# Side-chain replacements in a minibinder against an Actinomyces graevenitzii OB domain-containing protein

The target is an OB domain-containing protein from Actinomyces graevenitzii.

Target sequence: MSLFRKLKHLLTTSRDDLEAADEQEVAGAHAQTKIAEVKERQPVKIAGVVRSVTYSPAKARPIFVACLYDGTASIDLAWMGRREVAGIWPGIHLVANGTVVAGRTRPTIFNPAYEIVDEA

Starting binder sequence: DKRIDYYALKRELRIAKKQYEKLLIIKDEMERDPNASEEEIAIAKAYIDYYARKIKIVEEALKAL

Co-folded model of the target and the binder:
């Protein structure tokens, strides 16, 4: 591949691919497993950016859900008995430990151990 | 939301810096390659200038938060 073709390849990488690569690099400093590679009933250490959060309605049983993305896939982190988790909102990075189960939308970890981290 | 803006700008900055560094490497390689034309090198330099400006703008936006 010529150097000019290499330059053109660099310049034509999609925004989505650039963002995915960036998040893979950030998560890779902390994770042991890529989210795309998790399996049900597997205990995992994963990391990523919170893309969205879901709050339970006031009269419903309390559950707080964060969608975590690591550049390969998304996973739900669900805290039973919590309506919110301090420090968790879209854009933050975190590390989570827990056992993966099937969720309604995507793989889910209930009540994970977690740590909020700064991106490198 | 100021928190959302902060994290979006931080991501923009990381990506822009990575692209800038890759462009510097390719431009330096092209300048040593007898097969690379002056026009091709000028394209690389133009994108280096673009990303340098983008980094400065994003850094200024972060300071304003």
């Amino acid at each position: 591949m010529s150097l000019f073709r290499k330059l053109k390849h660099l310049l034509t990488t999609s925004r989505d691919d650039l963002e995915a690569a960036d998040e893979q690099e950030v998560a890779g400093a902390h994770a042991q497993t890529k989210i795309a590679e998790v399996k049900e009933r597997q205990p995992v250490k994963i990391a990523g950016v919170v893309r969205s959060v879901t709050y339970s309605p006031a009269k419903a049983r309390p559950i707080f859900v964060a969608c975590l993305y690591d550049g390969t896939a998304s996973i739900d982190l669900a805290w039973m008995g919590r309506r919110e988790v301090a420090g968790i909102w879209p854009g933050i990075h975190l590390v989570a430990n827990g056992t993966v189960v099937a969720g309604r939308t995507r793989p889910t970890i209930f009540n994970p151990a977690y740590e909020i981290v700064d991106e490198a | 939301d100021k928190r959302i803006d902060y994290y979006a700008l931080k991501r923009e900055l990381r990506i822009a810096k990575k692209q800038y560094e890759k462009l510097l490497i390719i431009k330096d390689e092209m300048e040593r390659d007898p097969n690379a034309s002056e026009e091709e090198i000028a394209i690389a330099k133009a994108y280096i200038d673009y990303y340098a400006r983008k980094i400065k703008i994003v850094e200024e936006a972060l300071k304003a938060l």

All structures and binding changes described here are computational predictions, not experimental observations.

## E29H/M30L

E29H/M30L is predicted to be severely damaging relative to the starting design, which remains the incumbent, the best design so far. Both new side chains still touch target L3, but H29 lacks the glutamate's salt bridge to target K6, and L30 lacks the methionine's contact with target F4. Either loss could contribute.

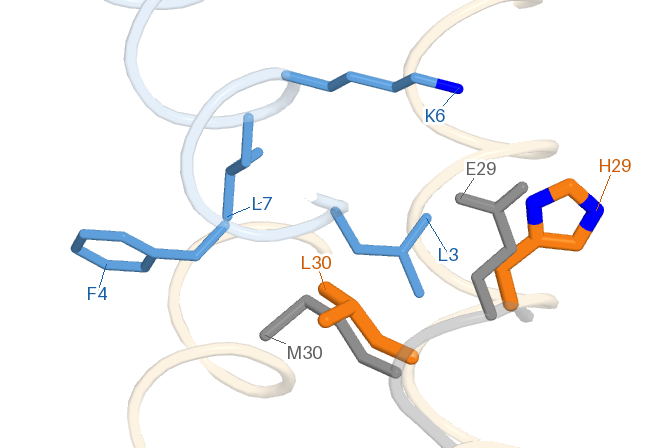
E29H/M30L beside target L3, F4, K6 and L7, with old side chains gray, new ones orange and target residues blue. Here and below, any dashes link polar atoms that lie close in one sampled model; some don't hold up in repeat predictions, and the text doesn't count them.

## R3S/E12L

With R3S/E12L, predicted binding is reduced, and the pair is dropped. Serine stays against target W89 and adds a hydrogen bond to it, whereas leucine gives up the salt bridge to target R15 and finds no lasting partner. The missing charge pair is a plausible cause, though it is not isolated.

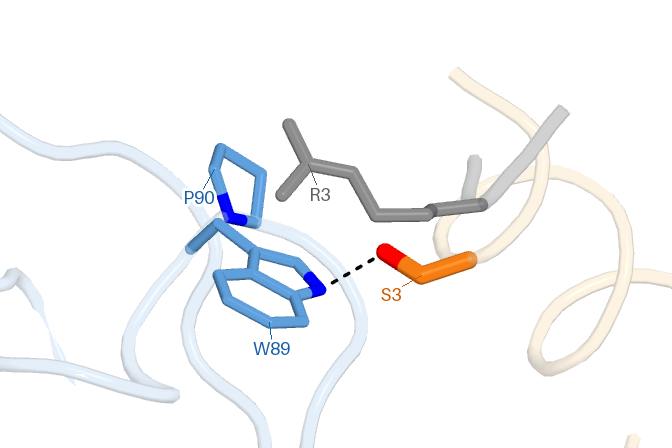
R3S beside target W89 and P90.

## R14T/Q19L

R14T/Q19L is expected to reduce affinity greatly, so the incumbent stands. Binder R14 forms salt bridges with target D22, E23 and E119, while the short, neutral threonine merely touches D22. Binder L19 adds a nonpolar contact with target L10, apparently too little to compensate.

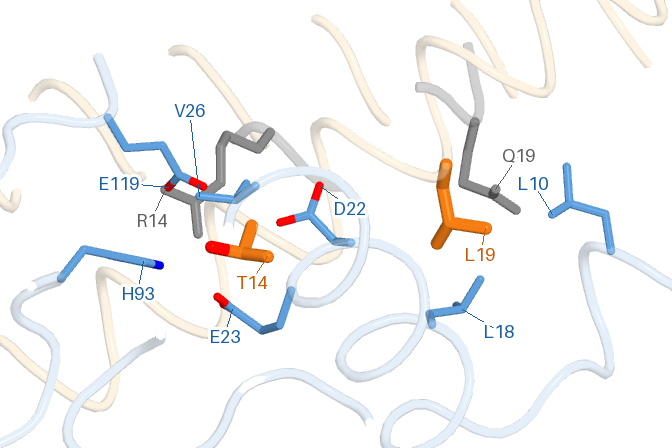
R14T/Q19L among target L10, L18, D22, E23 and E119.

## I43T

I43T is predicted to be damaging and is not kept. In the binder's second helix, isoleucine rests against target F4, whereas threonine meets target L7 instead. A smaller, more polar side chain probably covers this hydrophobic patch less well.

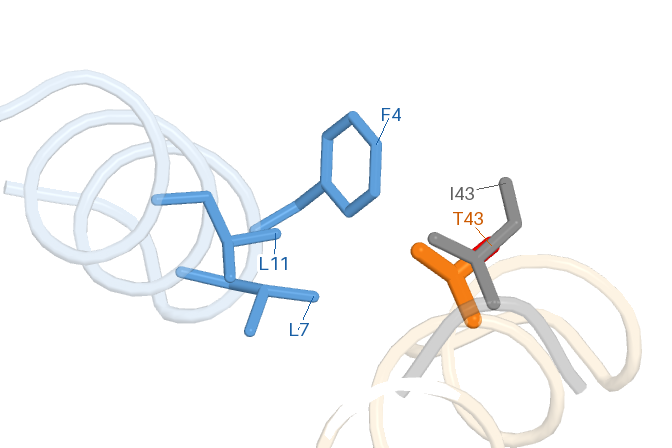
I43T near target F4, L7 and L11.

## E12L/K18M

Predicted binding is sharply reduced by E12L/K18M, which is discarded. Neutral side chains replace binder E12, which pairs with target R15, and binder K18, which pairs with target D22 and E25. The design cannot be placed reliably on the target, so lost charge complementarity is an inference from the old contacts alone.

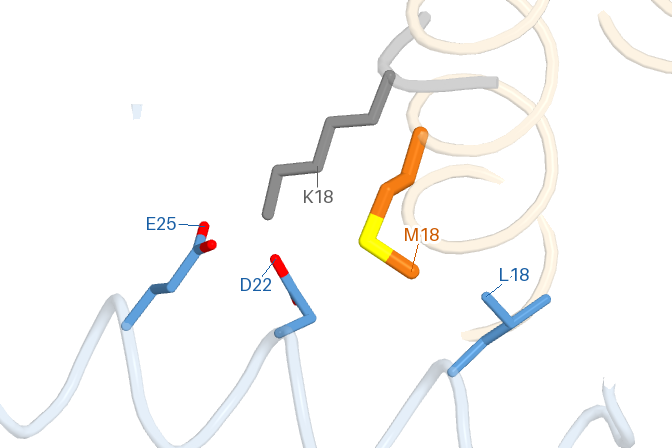
K18M near target L18, D22 and E25.

## Y7H

Y7H is expected to enhance affinity, and this design becomes the incumbent. Tyrosine lies against target W89, G91 and I92. Histidine gives up the W89 contact but hydrogen-bonds to target E119 and the backbone of G91. Its compact ring, with nitrogens able to donate or accept hydrogen bonds, seems better matched to these polar groups.

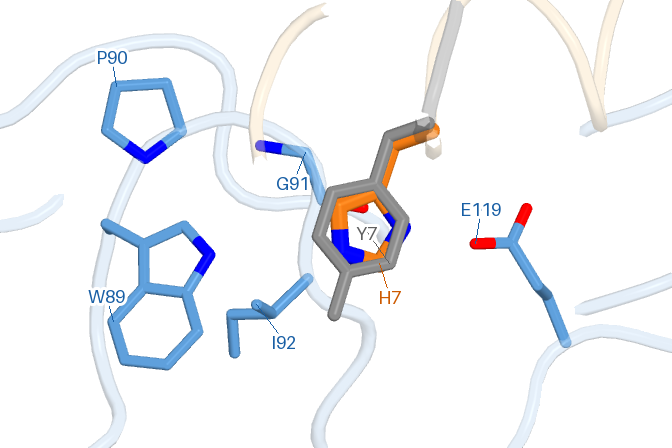
Y7H among target W89, G91, I92 and E119.

## R3H/E40Q

R3H/E40Q is predicted to be tolerated, with no clear gain, and is not adopted. Binder position 3 still contacts target W89, and position 40 still contacts target F4, consistent with an essentially unaltered interface.

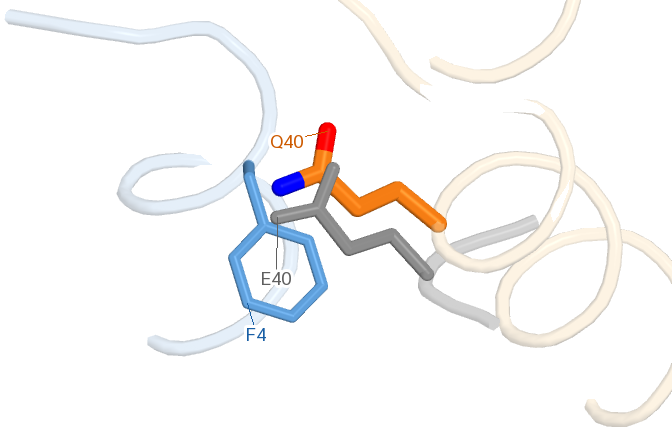
E40Q beside target F4.

## I4E/K22L

For I4E/K22L, predicted binding is greatly reduced, leaving the incumbent in place. Binder position 4 only grazes target P90 before and after, and leucine, like lysine, lies against target L10. Binder M30 loses a contact with target L7, but these small differences do not explain so large an effect.

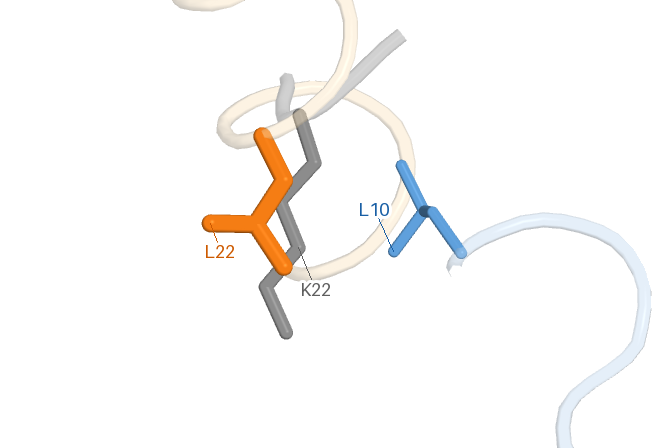
K22L beside target L10.

## R3H/E60A

R3H/E60A is predicted to be advantageous, and both replacements join Y7H in the incumbent. Binder H3 touches target I92 as well as W89, while position 60 has no stable target contact in either form. Binder H7 trades target I92 and its hydrogen bond to G91 for contacts with V49 and H93. Since R3H brings no gain alongside E40Q, it cannot take the credit alone.

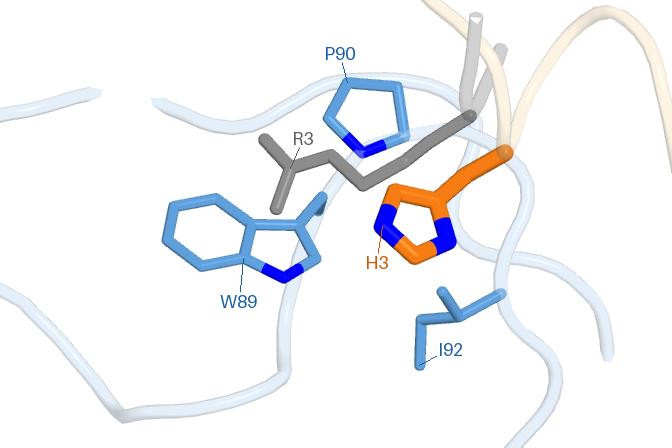
R3H beside target W89, P90 and I92.

## R14N/Y47F

R14N/Y47F is expected to reduce affinity substantially and is rejected. The incumbent's R14 bridges to target D22 and E119, and its Y47 rests on target L11. No dependable bound arrangement emerges for the new design. Asparagine lacks arginine's reach and charge, although losing the tyrosine hydroxyl may also matter.

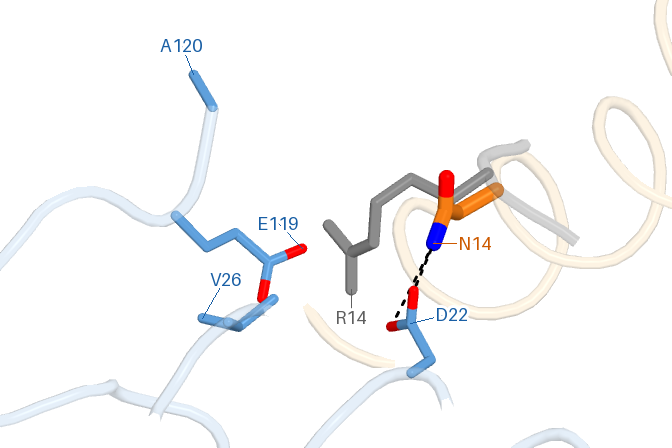
R14N near target D22, V26, E119 and A120.

## E12D/R14F

E12D/R14F is predicted to be highly damaging and is set aside. Its binding geometry is uncertain. Aspartate preserves the charge facing target R15, whereas phenylalanine cannot form salt bridges with target D22 and E119, making the loss of arginine the likelier cause.

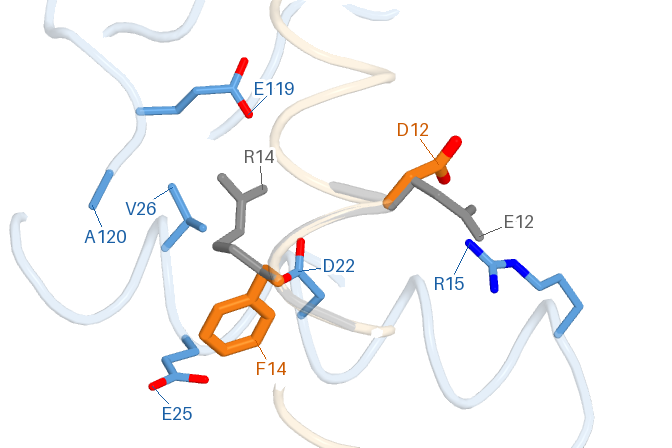
E12D/R14F, overlaid on the earlier design's pose, near target R15, D22, V26 and E119.

## R11Y/E40M

With R11Y/E40M, predicted binding is much reduced, and the incumbent is retained. Tyrosine removes the charge that pairs binder R11 with target E19, while methionine replaces a glutamate lying against target F4. A bulky ring may fit poorly among the target's acidic residues, but the modelled complex is too uncertain to confirm this.

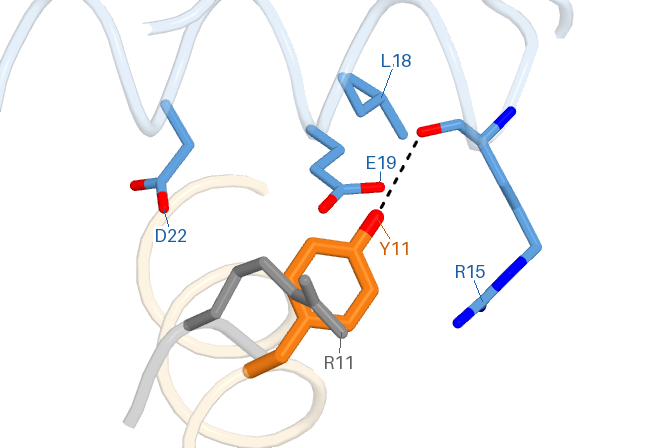
R11Y near target R15, L18, E19 and D22.

## E12D/A44D

E12D/A44D leaves predicted binding essentially unchanged and is not carried forward. Binder D12 keeps the salt bridge to target R15, and D44 touches target L7 as alanine does. Either acid seems to serve at position 12, which further implicates R14F in the E12D/R14F result.

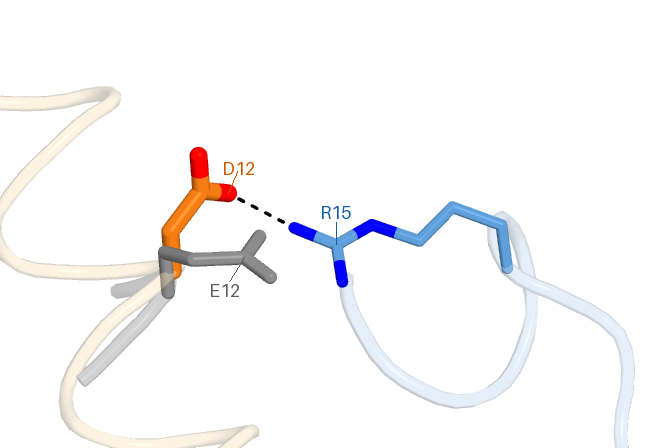
E12D beside target R15.

## E29H

E29H alone is expected to reduce affinity and is not retained. Both side chains contact target L3. Glutamate may better complement the nearby target K6, although the starting design's salt bridge is absent from this incumbent, so the local contacts do not settle the cause.

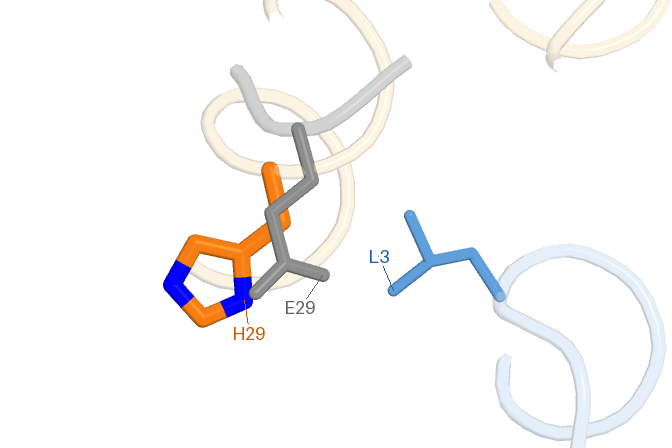
E29H beside target L3.

## E12I/E40N

E12I/E40N is predicted to be damaging, and the incumbent holds. Asparagine maintains the contact with target F4, but isoleucine loses the salt bridge to target R15 without making another steady contact. As with E12L, a nonpolar residue appears to be a poor substitute for the acid.

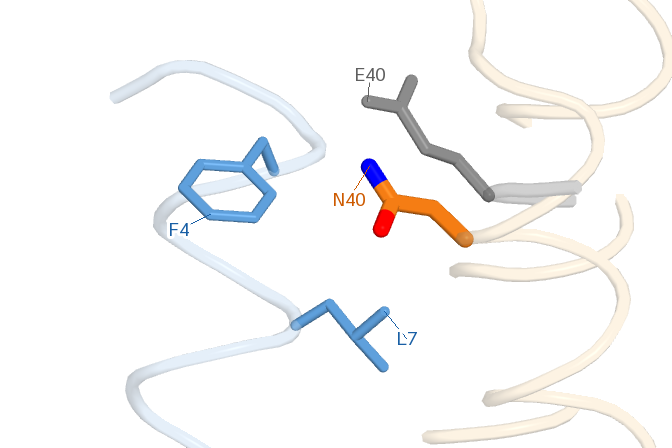
E40N near target F4 and L7.

## K10Q/R11Q

Predicted binding is improved by K10Q/R11Q, giving a new incumbent. Binder Q10 stays against target E119 but loses lysine's hydrogen bond to the backbone of target A120. Binder Q11 exchanges the salt bridge with target E19 for hydrogen bonds to that residue's backbone and to target D22 and E23. This amide network may outweigh the lost charge pair, though the two replacements are not separated.

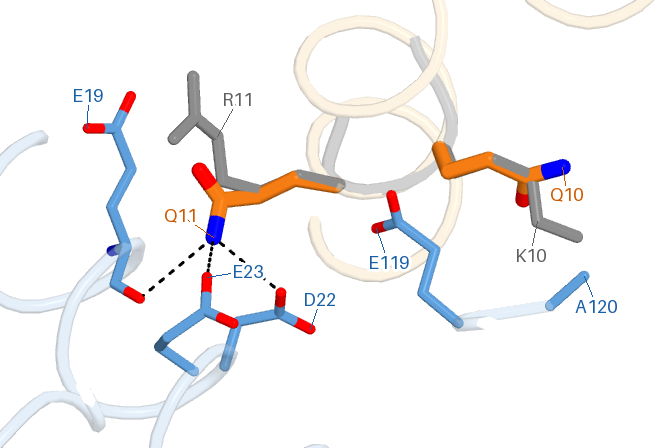
K10Q/R11Q among target E19, D22, E23, E119 and A120.

## Y6R/Q11R

Y6R/Q11R is expected to reduce affinity and is not adopted. Binder R11 regains the salt bridge to target E19 at the expense of glutamine's hydrogen bonds. Binder R6 lacks tyrosine's contact with target E119, and binder H7 and R14 also lose hydrogen bonds to that residue. Disruption at either site could account for the result.

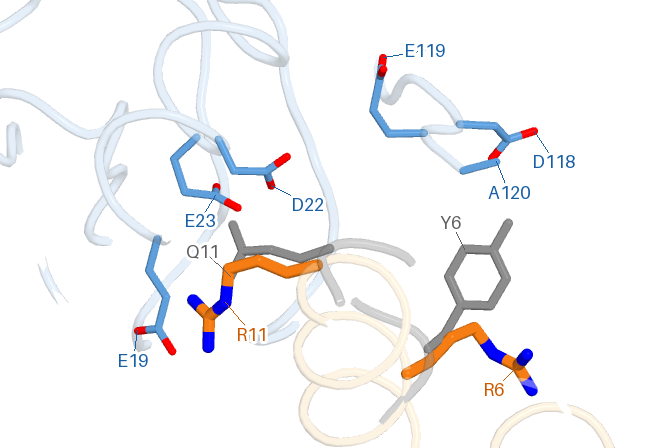
Y6R/Q11R among target E19, D22, E23, D118 and E119.

## Y7H/R3H/E60A/K10Q/R11Q

The best design overall combines these replacements, and its predicted binding is greatly improved over the start, with a confidently modelled interface.

Final binder sequence: DKHIDYHALQQELRIAKKQYEKLLIIKDEMERDPNASEEEIAIAKAYIDYYARKIKIVEAALKAL

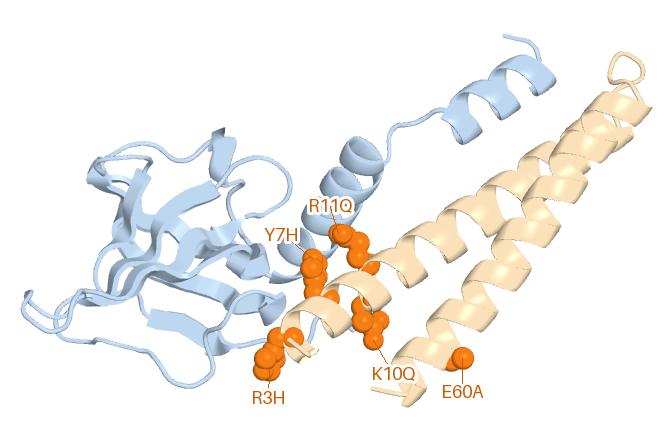
The whole final complex, with the target pale blue, the binder pale orange and side chains that differ from the start as orange spheres.

The predictions favor a binder whose first helix carries most of the interface and matches the target's charges selectively. They favor arginine at binder position 14, reaching target D22 and E119, and an acid at position 12, facing target R15. Every design lacking either has weaker predicted binding, though always with a second replacement present. Binder K18 and E29, opposite target E25 and K6, also appear worth keeping.

Elsewhere on that helix, hydrogen-bonding side chains seem preferable. Histidine at binder position 7, near target G91 and E119, is the only individually isolated gain. Glutamines at positions 10 and 11 are favored as a pair, as is binder H3, against target W89, together with the noncontacting binder A60.

The target's hydrophobic L3, F4, L7, L10 and L11 are covered by binder residues including L23, I26, M30, I43 and Y47, with isoleucine preferred to threonine at position 43. The predictions argue against shrinking that side chain to a polar one, and against trading the salt-bridging residues for nonpolar or aromatic ones.